The binder covers an exposed β-strand on the acyl-CoA thioester hydrolase YbgC from Chloroflexota, together with the neighbouring helix and nearby loops. Everything said here about structures and binding comes from computational prediction, not from measurement.

Target sequence (possibly one domain of the protein): MKPATVIESTLRVRYAETDAEGVVYYANYLIYMEVARVNYLRALGVDRGIWGVHGLGLVIAEALCRYHAPAHFDEELVIRAWLESTRRSSSVMHYEVVHKESGRLLADGHTVQVFVDLKTMKPAPIPAEVLEKLRAAVGGRQAE

Starting sequence of the 65-residue minibinder: PRLILEMEVTDPEATPDDPPDTVRAKARAYEDDDGNLVLVVRGRSSTRRIARMMQVAAEEAEEEE

Predicted starting complex, target first:
């Protein structure tokens, strides 16, 4: 049985990402999750061109973020990401946003990714070569 | 968990050619049992578009307080 692949991304909070009090805007955590998701797919060798050639896009059907503690300007964050599951046209990725120096959990959440036909915006099956890589990253029992 | 806000959010930069379900989302904010804020957005759009809609929802929640 194989454990789930976890990919960590590191970034430093920039001033434009914060409010007047130096605290990261709640919605900006979705951008941090996107950074982690892109890095995750890159680590799996999943090229966005693979589904683009077939006229497919990837959209977010759901984004959830739970906030435990604020992040501030100039802090370094580690975003941990792993796939929880895959289905025929969708996947669920989980995230943890951690303050690098202290190890404090700042936020956690998930996104639901859905592959869609770009002309119709209706769900479409995950391409087989992508699905194989995603299922391997989910690991043992969650890989079907 | 205590519901704080539930609203429909539209991308302020939407155009008539955008498929409707890519420019609208339902946003929900609630306080979980530990007192943490949870934001949920459901739609069918890119992360950047959802983030813009989430920002609108956050601003609306601030104005209601």
């Amino acid at each position: 049985m194989k454990p789930a692949t976890v990919i960590e991304s590191t970034l430093r909070v920039r001033y434009a990402e914060t409010d007047a009090e130096g605290v990261v805007y709640y919605a900006n955590y979705l951008i941090y999750m996107e950074v982690a998701r892109v890095n995750y797919l890159r680590a799996l060798g999943v090229d966005r061109g693979i589904w683009g050639v077939h006229g497919l896009g990837l959209v977010i059907a759901e984004a959830l973020c739970r906030y435990h503690a604020p992040a501030h300007f100039d802090e370094e964050l580690v975003i941990r990401a792993w796939l929880e599951s895959t289905r025929r046209s969708s996947s669920v990725m989980h995230y943890e946003v951690v303050h690098k120096e202290s190890g404090r959990l700042l936020a956690d959440g998930h996104t639901v990714q859905v592959f869609v036909d770009l002309k119709t915006m209706k769900p479409a099956p995950i391409p087989a070569e992508v699905l194989e890589k995603l299922r391997a990253a989910v690991g043992g029992r969650q890989a079907e | 968990p205590r519901l704080i806000l539930e609203m429909e959010v539209t991308d302020p930069e939407a155009t008539p050619d955008d498929p409707p379900d890519t420019v609208r989302a339902k946003a929900r904010a609630y306080e979980d049992d530990d007192g943490n804020l949870v934001l949920v957005v459901r739609g069918r759009s890119s992360t950047r578009r959802i983030a813009r809609m989430m920002q609108v929802a956050a601003e609306e929640a601030e104005e209601e307080e």

The binder's third strand pairs with the target backbone at Ala61, Ala63, Cys65 and Tyr67, while its helix lies against target Ala27, Leu30 and Glu34. All edits are in the binder, and each mutant is compared with the parent sequence, the best design up to that point.

## Mutant 1: Y30V, L39S, S45W

With Y30V, L39S and S45W, the modelled interaction gets much weaker, and no reliable binding pose emerges. In the parent sequence, binder Tyr30 only grazes the target, Leu39 rests against target Tyr67, and Ser45 makes a backbone hydrogen bond to target Ile60. A bulky tryptophan may crowd that loop, but the edits cannot be separated.

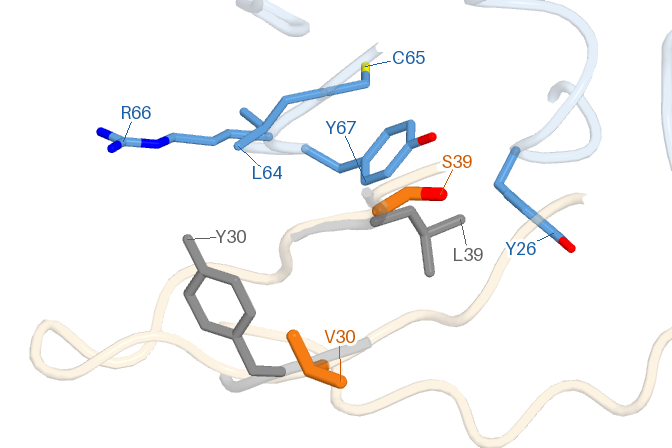
L39S and Y30V near target Tyr26, Leu64, Arg66 and Tyr67, with old side chains in gray, new ones in orange and target residues in blue. Dashes in these pictures mark polar contacts in a single prediction; the text follows the consensus of the predictions, so the two can differ.

## Mutant 2: I50V

I50V leaves predicted affinity about the same. This helix position touches target Ile60 with either side chain, so the methyl group that valine lacks seems dispensable. The parent sequence stays.

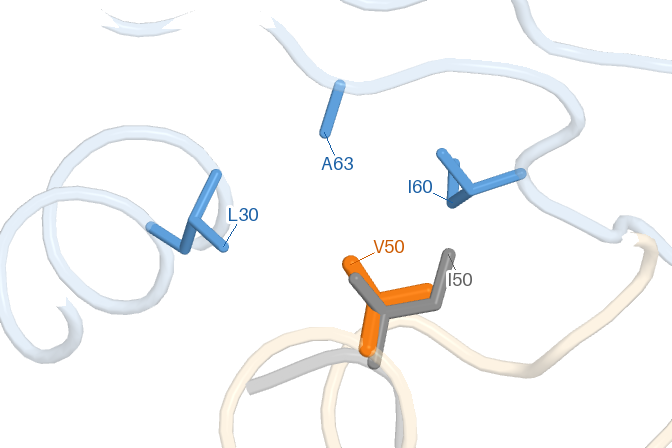
I50V beside target Leu30, Ile60 and Ala63.

## Mutant 3: N36K, L37F, S45D

The combination of N36K, L37F and S45D is far inferior by the score. Phe37 and Asp45 keep their predecessors' contacts, but Lys36 lacks asparagine's hydrogen bond to target His68. The binder helix also loses packing against target Ile60 and Leu30. These losses may add up, though no single edit can be blamed.

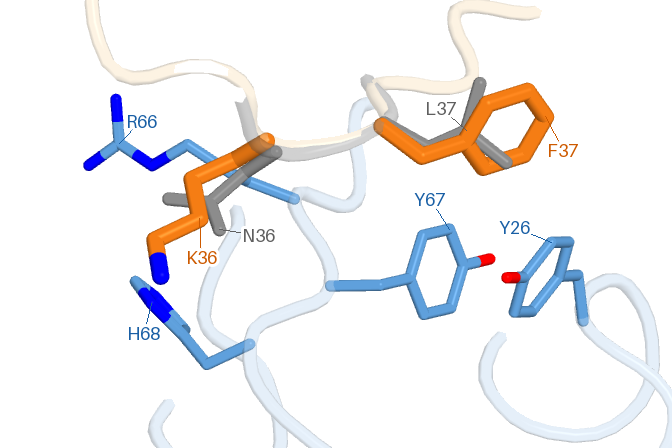
L37F and N36K with target Tyr26, Arg66, Tyr67 and His68.

## Mutant 4: M54K

M54K makes predicted affinity much lower, and the binder has no convincing placement. Met54, in the binder helix, lies against target Ala27 and Leu30. Lysine is similarly long, but probably pays heavily for putting a charge on this nonpolar patch.

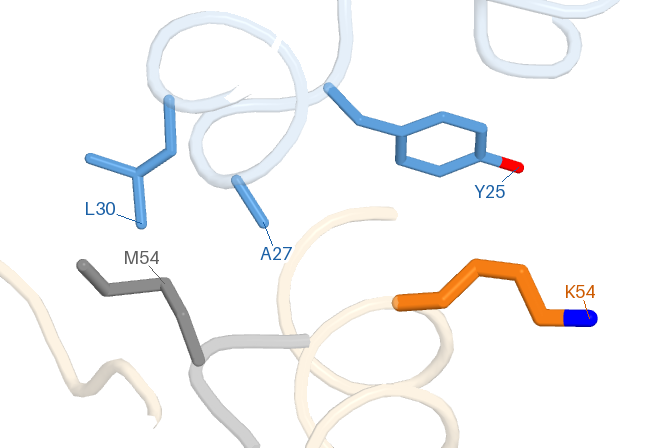
M54K overlaid on the parent's pose, near target Tyr25, Ala27 and Leu30.

## Mutant 5: V38I

After V38I, the modelled interaction is essentially unchanged. Like valine, isoleucine is β-branched and suits a strand, and it covers the same target residues, Leu64 and Arg66. Binder Asn36 loses its packing against target Arg66 without evident cost. The edit is not kept.

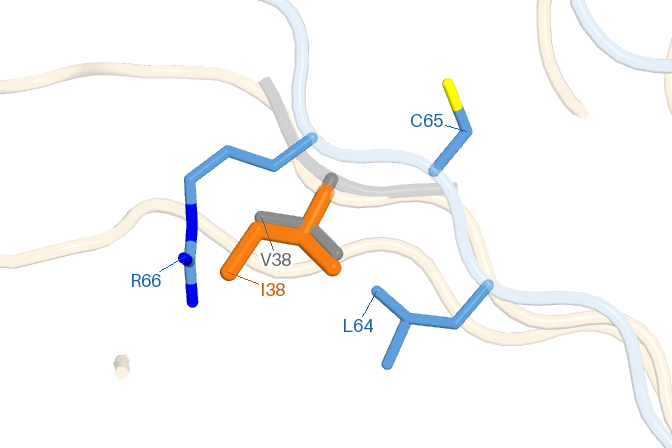
V38I next to target Leu64, Cys65 and Arg66.

## Mutant 6: E59D

E59D is superior by the score. Neither glutamate nor aspartate at this helix position touches the target consistently, and binder Met54 even loses contact with target Leu30, so the contacts do not explain the gain. This mutant becomes the parent sequence.

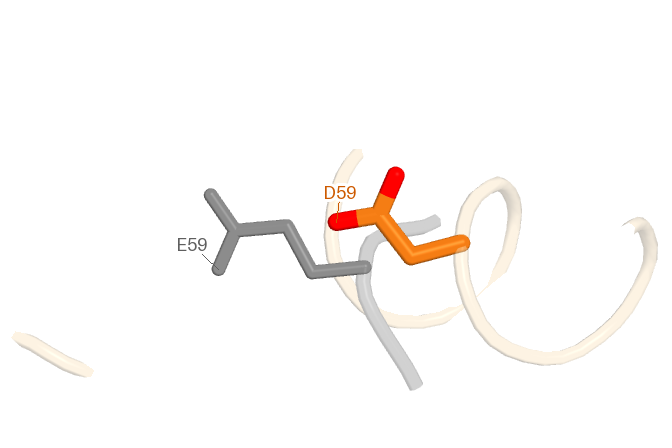
E59D, with no target residue close enough to be drawn.

## Mutant 7: Y30M, R42W, E62L

Together, Y30M, R42W and E62L give higher predicted affinity. On the pairing strand, Arg42 forms a salt bridge with target Glu62; Trp42 instead offers a hydrogen bond while still packing against it. Binder Met30 makes no lasting contact, and Leu62, like the glutamate it replaces, only brushes target Tyr26.

Elsewhere, binder Thr47 gains a hydrogen bond to target Glu34, Ala51 reaches target Ala27, and Met54 shifts from target Ala27 to Leu30. Binder Val40 and Ile50 lose contact with target Glu62 and Leu30, respectively. The helix may sit better, but the credit belongs to the set, and all three edits are carried forward.

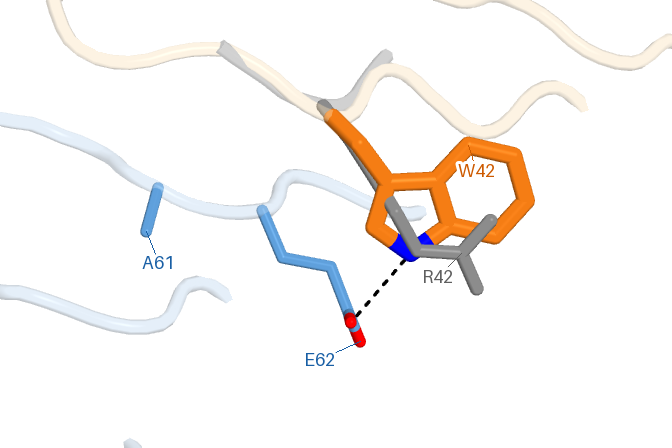
R42W beside target Ala61 and Glu62.

## Mutant 8: L39A

L39A makes little difference to predicted affinity. Alanine gives up leucine's packing against target Tyr26 and Tyr67 but keeps the backbone hydrogen bond to target Cys65. New contacts from binder Met54 to target Leu64 and from binder Gln55 to target Tyr26 may compensate. The parent sequence retains Leu39.

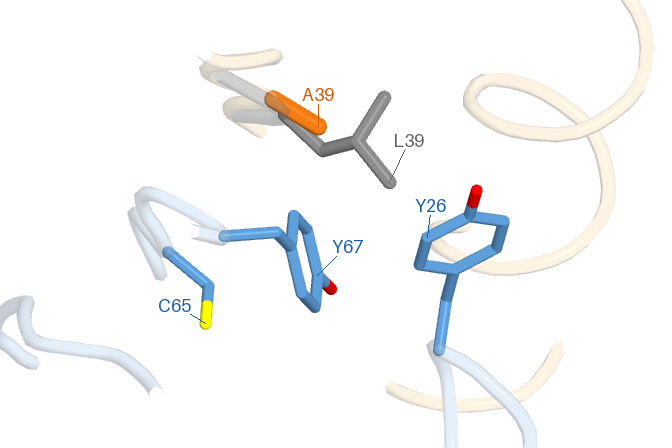
L39A with target Tyr26, Cys65 and Tyr67.

## Mutant 9: D32N, V38I, T47A

The modelled interaction gets far weaker with D32N, V38I and T47A, leaving no dependable pose. Asparagine cannot reproduce binder Asp32's salt bridge to target Arg66, and alanine lacks the hydroxyl that lets Thr47 hydrogen-bond to target Glu34 and Arg37. Since V38I alone is neutral in an earlier parent, suspicion falls on these polar losses.

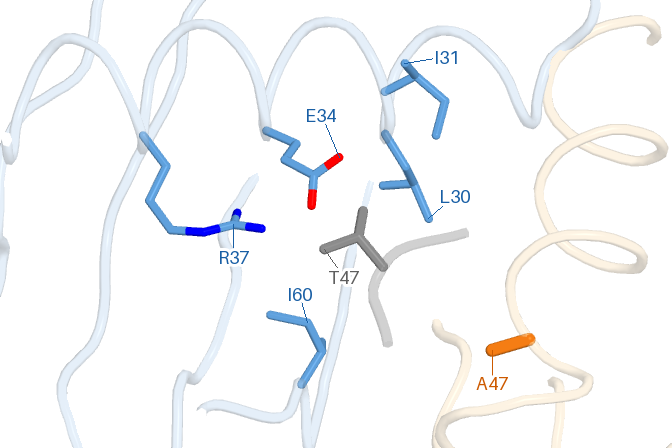
T47A overlaid on the parent's pose, near target Leu30, Glu34 and Arg37.

## Mutant 10: L39Y

L39Y is far inferior by the score. The binder shifts, and Tyr39 meets target Val6 and Glu8 instead of Tyr26, Cys65 and Tyr67. Binder Asn36 and Leu37 lose their hold on target His68 and Tyr26, respectively. Given that alanine is tolerated, the likely problem is too little room for a phenol ring.

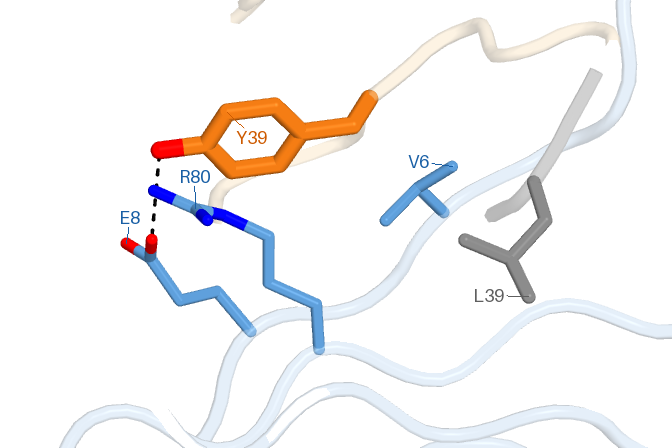
L39Y near target Val6, Glu8 and Arg80, with the old binder overlaid on the new pose.

## Mutant 11: R44F, T47K, R48H

Predicted affinity is much lower with R44F, T47K and R48H. In the binder loop, Phe44 extends arginine's packing to target Ala61, Val114 and Val116, but loses the hydrogen bond to the target Met121 backbone. Lys47 forms a salt bridge with target Glu34, yet gives up threonine's contacts with target Leu30 and Arg37. His48, like arginine, just skims target Ile31. The new contacts apparently cannot repay what is lost.

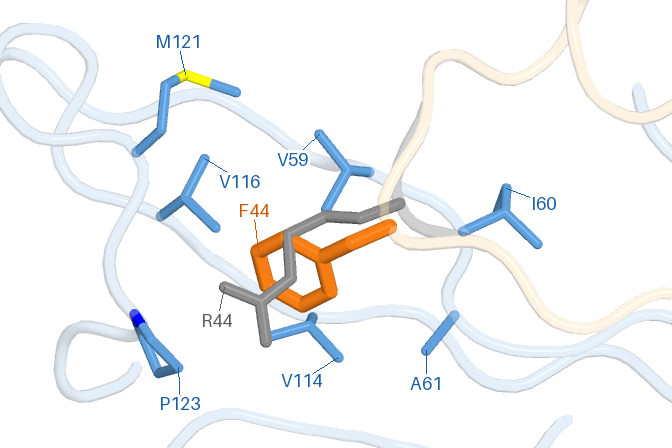
R44F among target Val59, Ala61, Val114, Val116, Met121 and Pro123.

## Mutant 12: V41L, R48K, M54R

V41L, R48K and M54R make the modelled interaction much weaker, and the pose becomes uncertain. Binder Val41 pairs with the target Ala63 backbone, while Arg48 is peripheral. Met54 now rests on target Leu30 and Ala63, so arginine plausibly repeats lysine's charge problem, although the other edits may contribute.

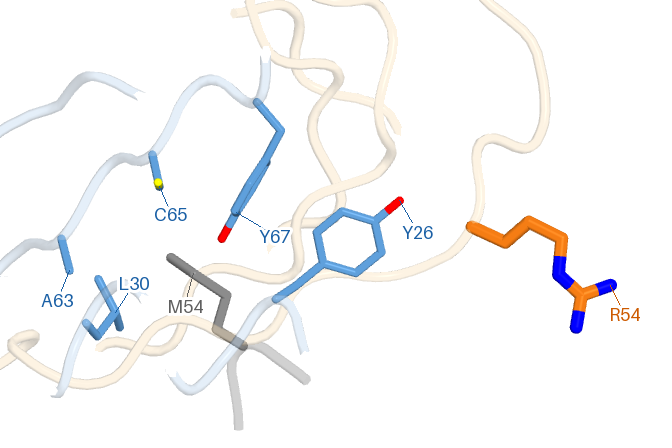
M54R overlaid on the parent's pose, near target Tyr26, Leu30 and Ala63.

## Mutant 13: L39F, Q55V, A58S

The mutant carrying L39F, Q55V and A58S is far inferior by the score and finds no trustworthy pose. Phe39 may crowd the interface, as suspected for tyrosine. In the helix, valine cannot make Gln55's side-chain hydrogen bonds to the backbone of target Tyr26 and Ala27, and serine adds polarity where Ala58 meets target Tyr26. Any of these could matter.

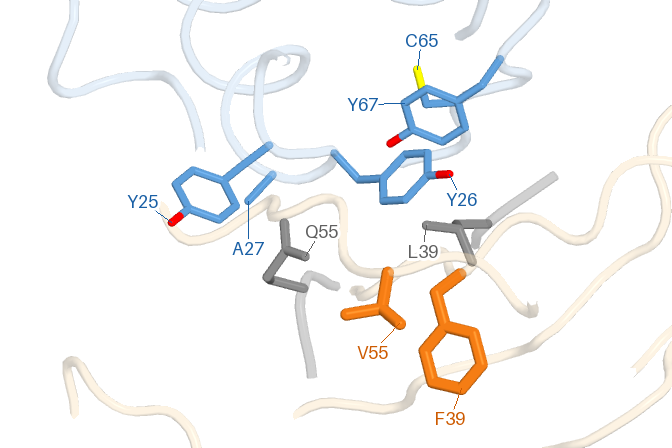
L39F and Q55V overlaid on the parent's pose, near target Tyr26, Ala27 and Tyr67.

## Mutant 14: A51T

With A51T, predicted affinity holds roughly steady. Threonine keeps alanine's contacts with target Ala27 and Leu30 and also reaches target Ile31. Binder Met54 regains target Ala27, but Gln55 loses its hydrogen bond to the target Tyr26 backbone. These changes may cancel, and Ala51 stays.

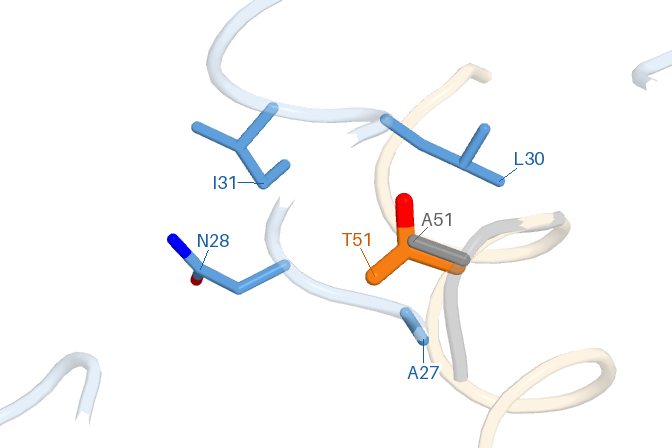
A51T against target Ala27, Leu30 and Ile31.

## Mutant 15: R44K, I50E, M54N

R44K, I50E and M54N lead to much lower predicted affinity, with no credible pose. Lysine may not reproduce Arg44's hydrogen bond to the target Met121 backbone. The other edits put a charge beside target Ile60 and an amide beside target Leu30 and Ala63, probably spoiling the helix's nonpolar face. Their separate effects are unknown.

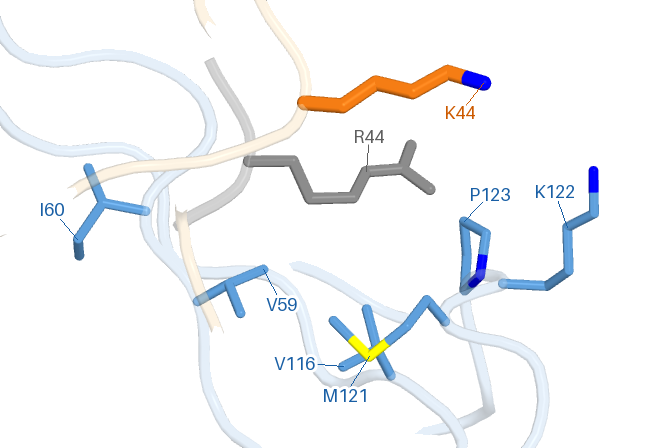
R44K overlaid on the parent's pose, near target Val59, Met121 and Pro123.

## Mutant 16: L62E

Restoring glutamate with L62E leaves the modelled interaction about where it is. Binder Glu62 forms a hydrogen bond with target Tyr26, which leucine only grazes, but brings no clear benefit. This suggests that mutant 7 owes its gain to Y30M, R42W or both. The parent sequence is kept.

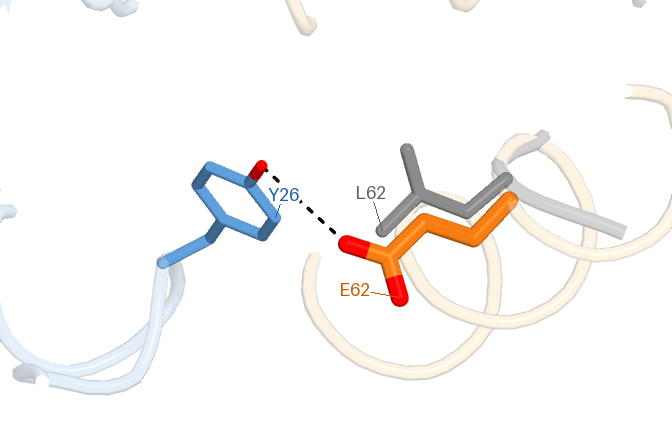
L62E near target Tyr26.

## What the target wants

The best design is mutant 7, which carries Y30M, R42W, E59D and E62L. Its predicted interface is confident, and it is far superior to the start by the score.

Final sequence: PRLILEMEVTDPEATPDDPPDTVRAKARAMEDDDGNLVLVVWGRSSTRRIARMMQVAADEALEEE

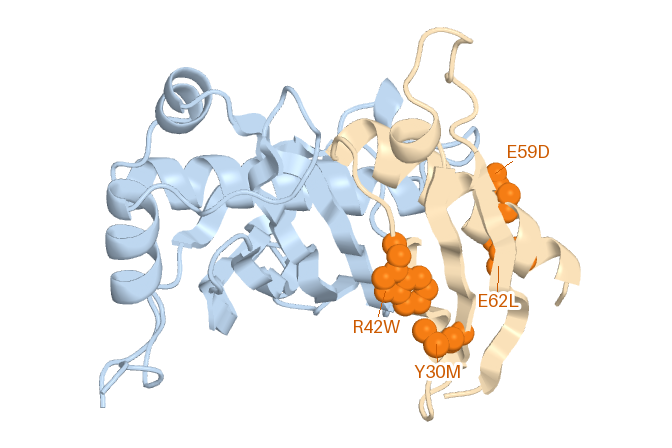
The final complex, with the target in pale blue, the binder in pale orange and side chains that differ from the start as orange spheres.

The predictions favor continuous backbone pairing from binder positions 37, 39, 41, 43 and 45 to the target stretch between Ile60 and Tyr67. Along this strand, binder position 38 accepts valine or isoleucine and position 39 leucine or alanine. In the helix, they favor isoleucine or valine at 50, a small residue at 51 and nonpolar methionine at 54.

Binder Asp32, Asn36, Arg44, Thr47 and Gln55 supply polar contacts that seem worth preserving, though each is changed only alongside other edits. Trp42 against target Glu62 is likewise favored only as part of a set, with Met30, while Asp59 helps for reasons the contacts do not reveal. Above all, the predictions argue against a large aromatic ring at binder position 39 and a charge at position 54.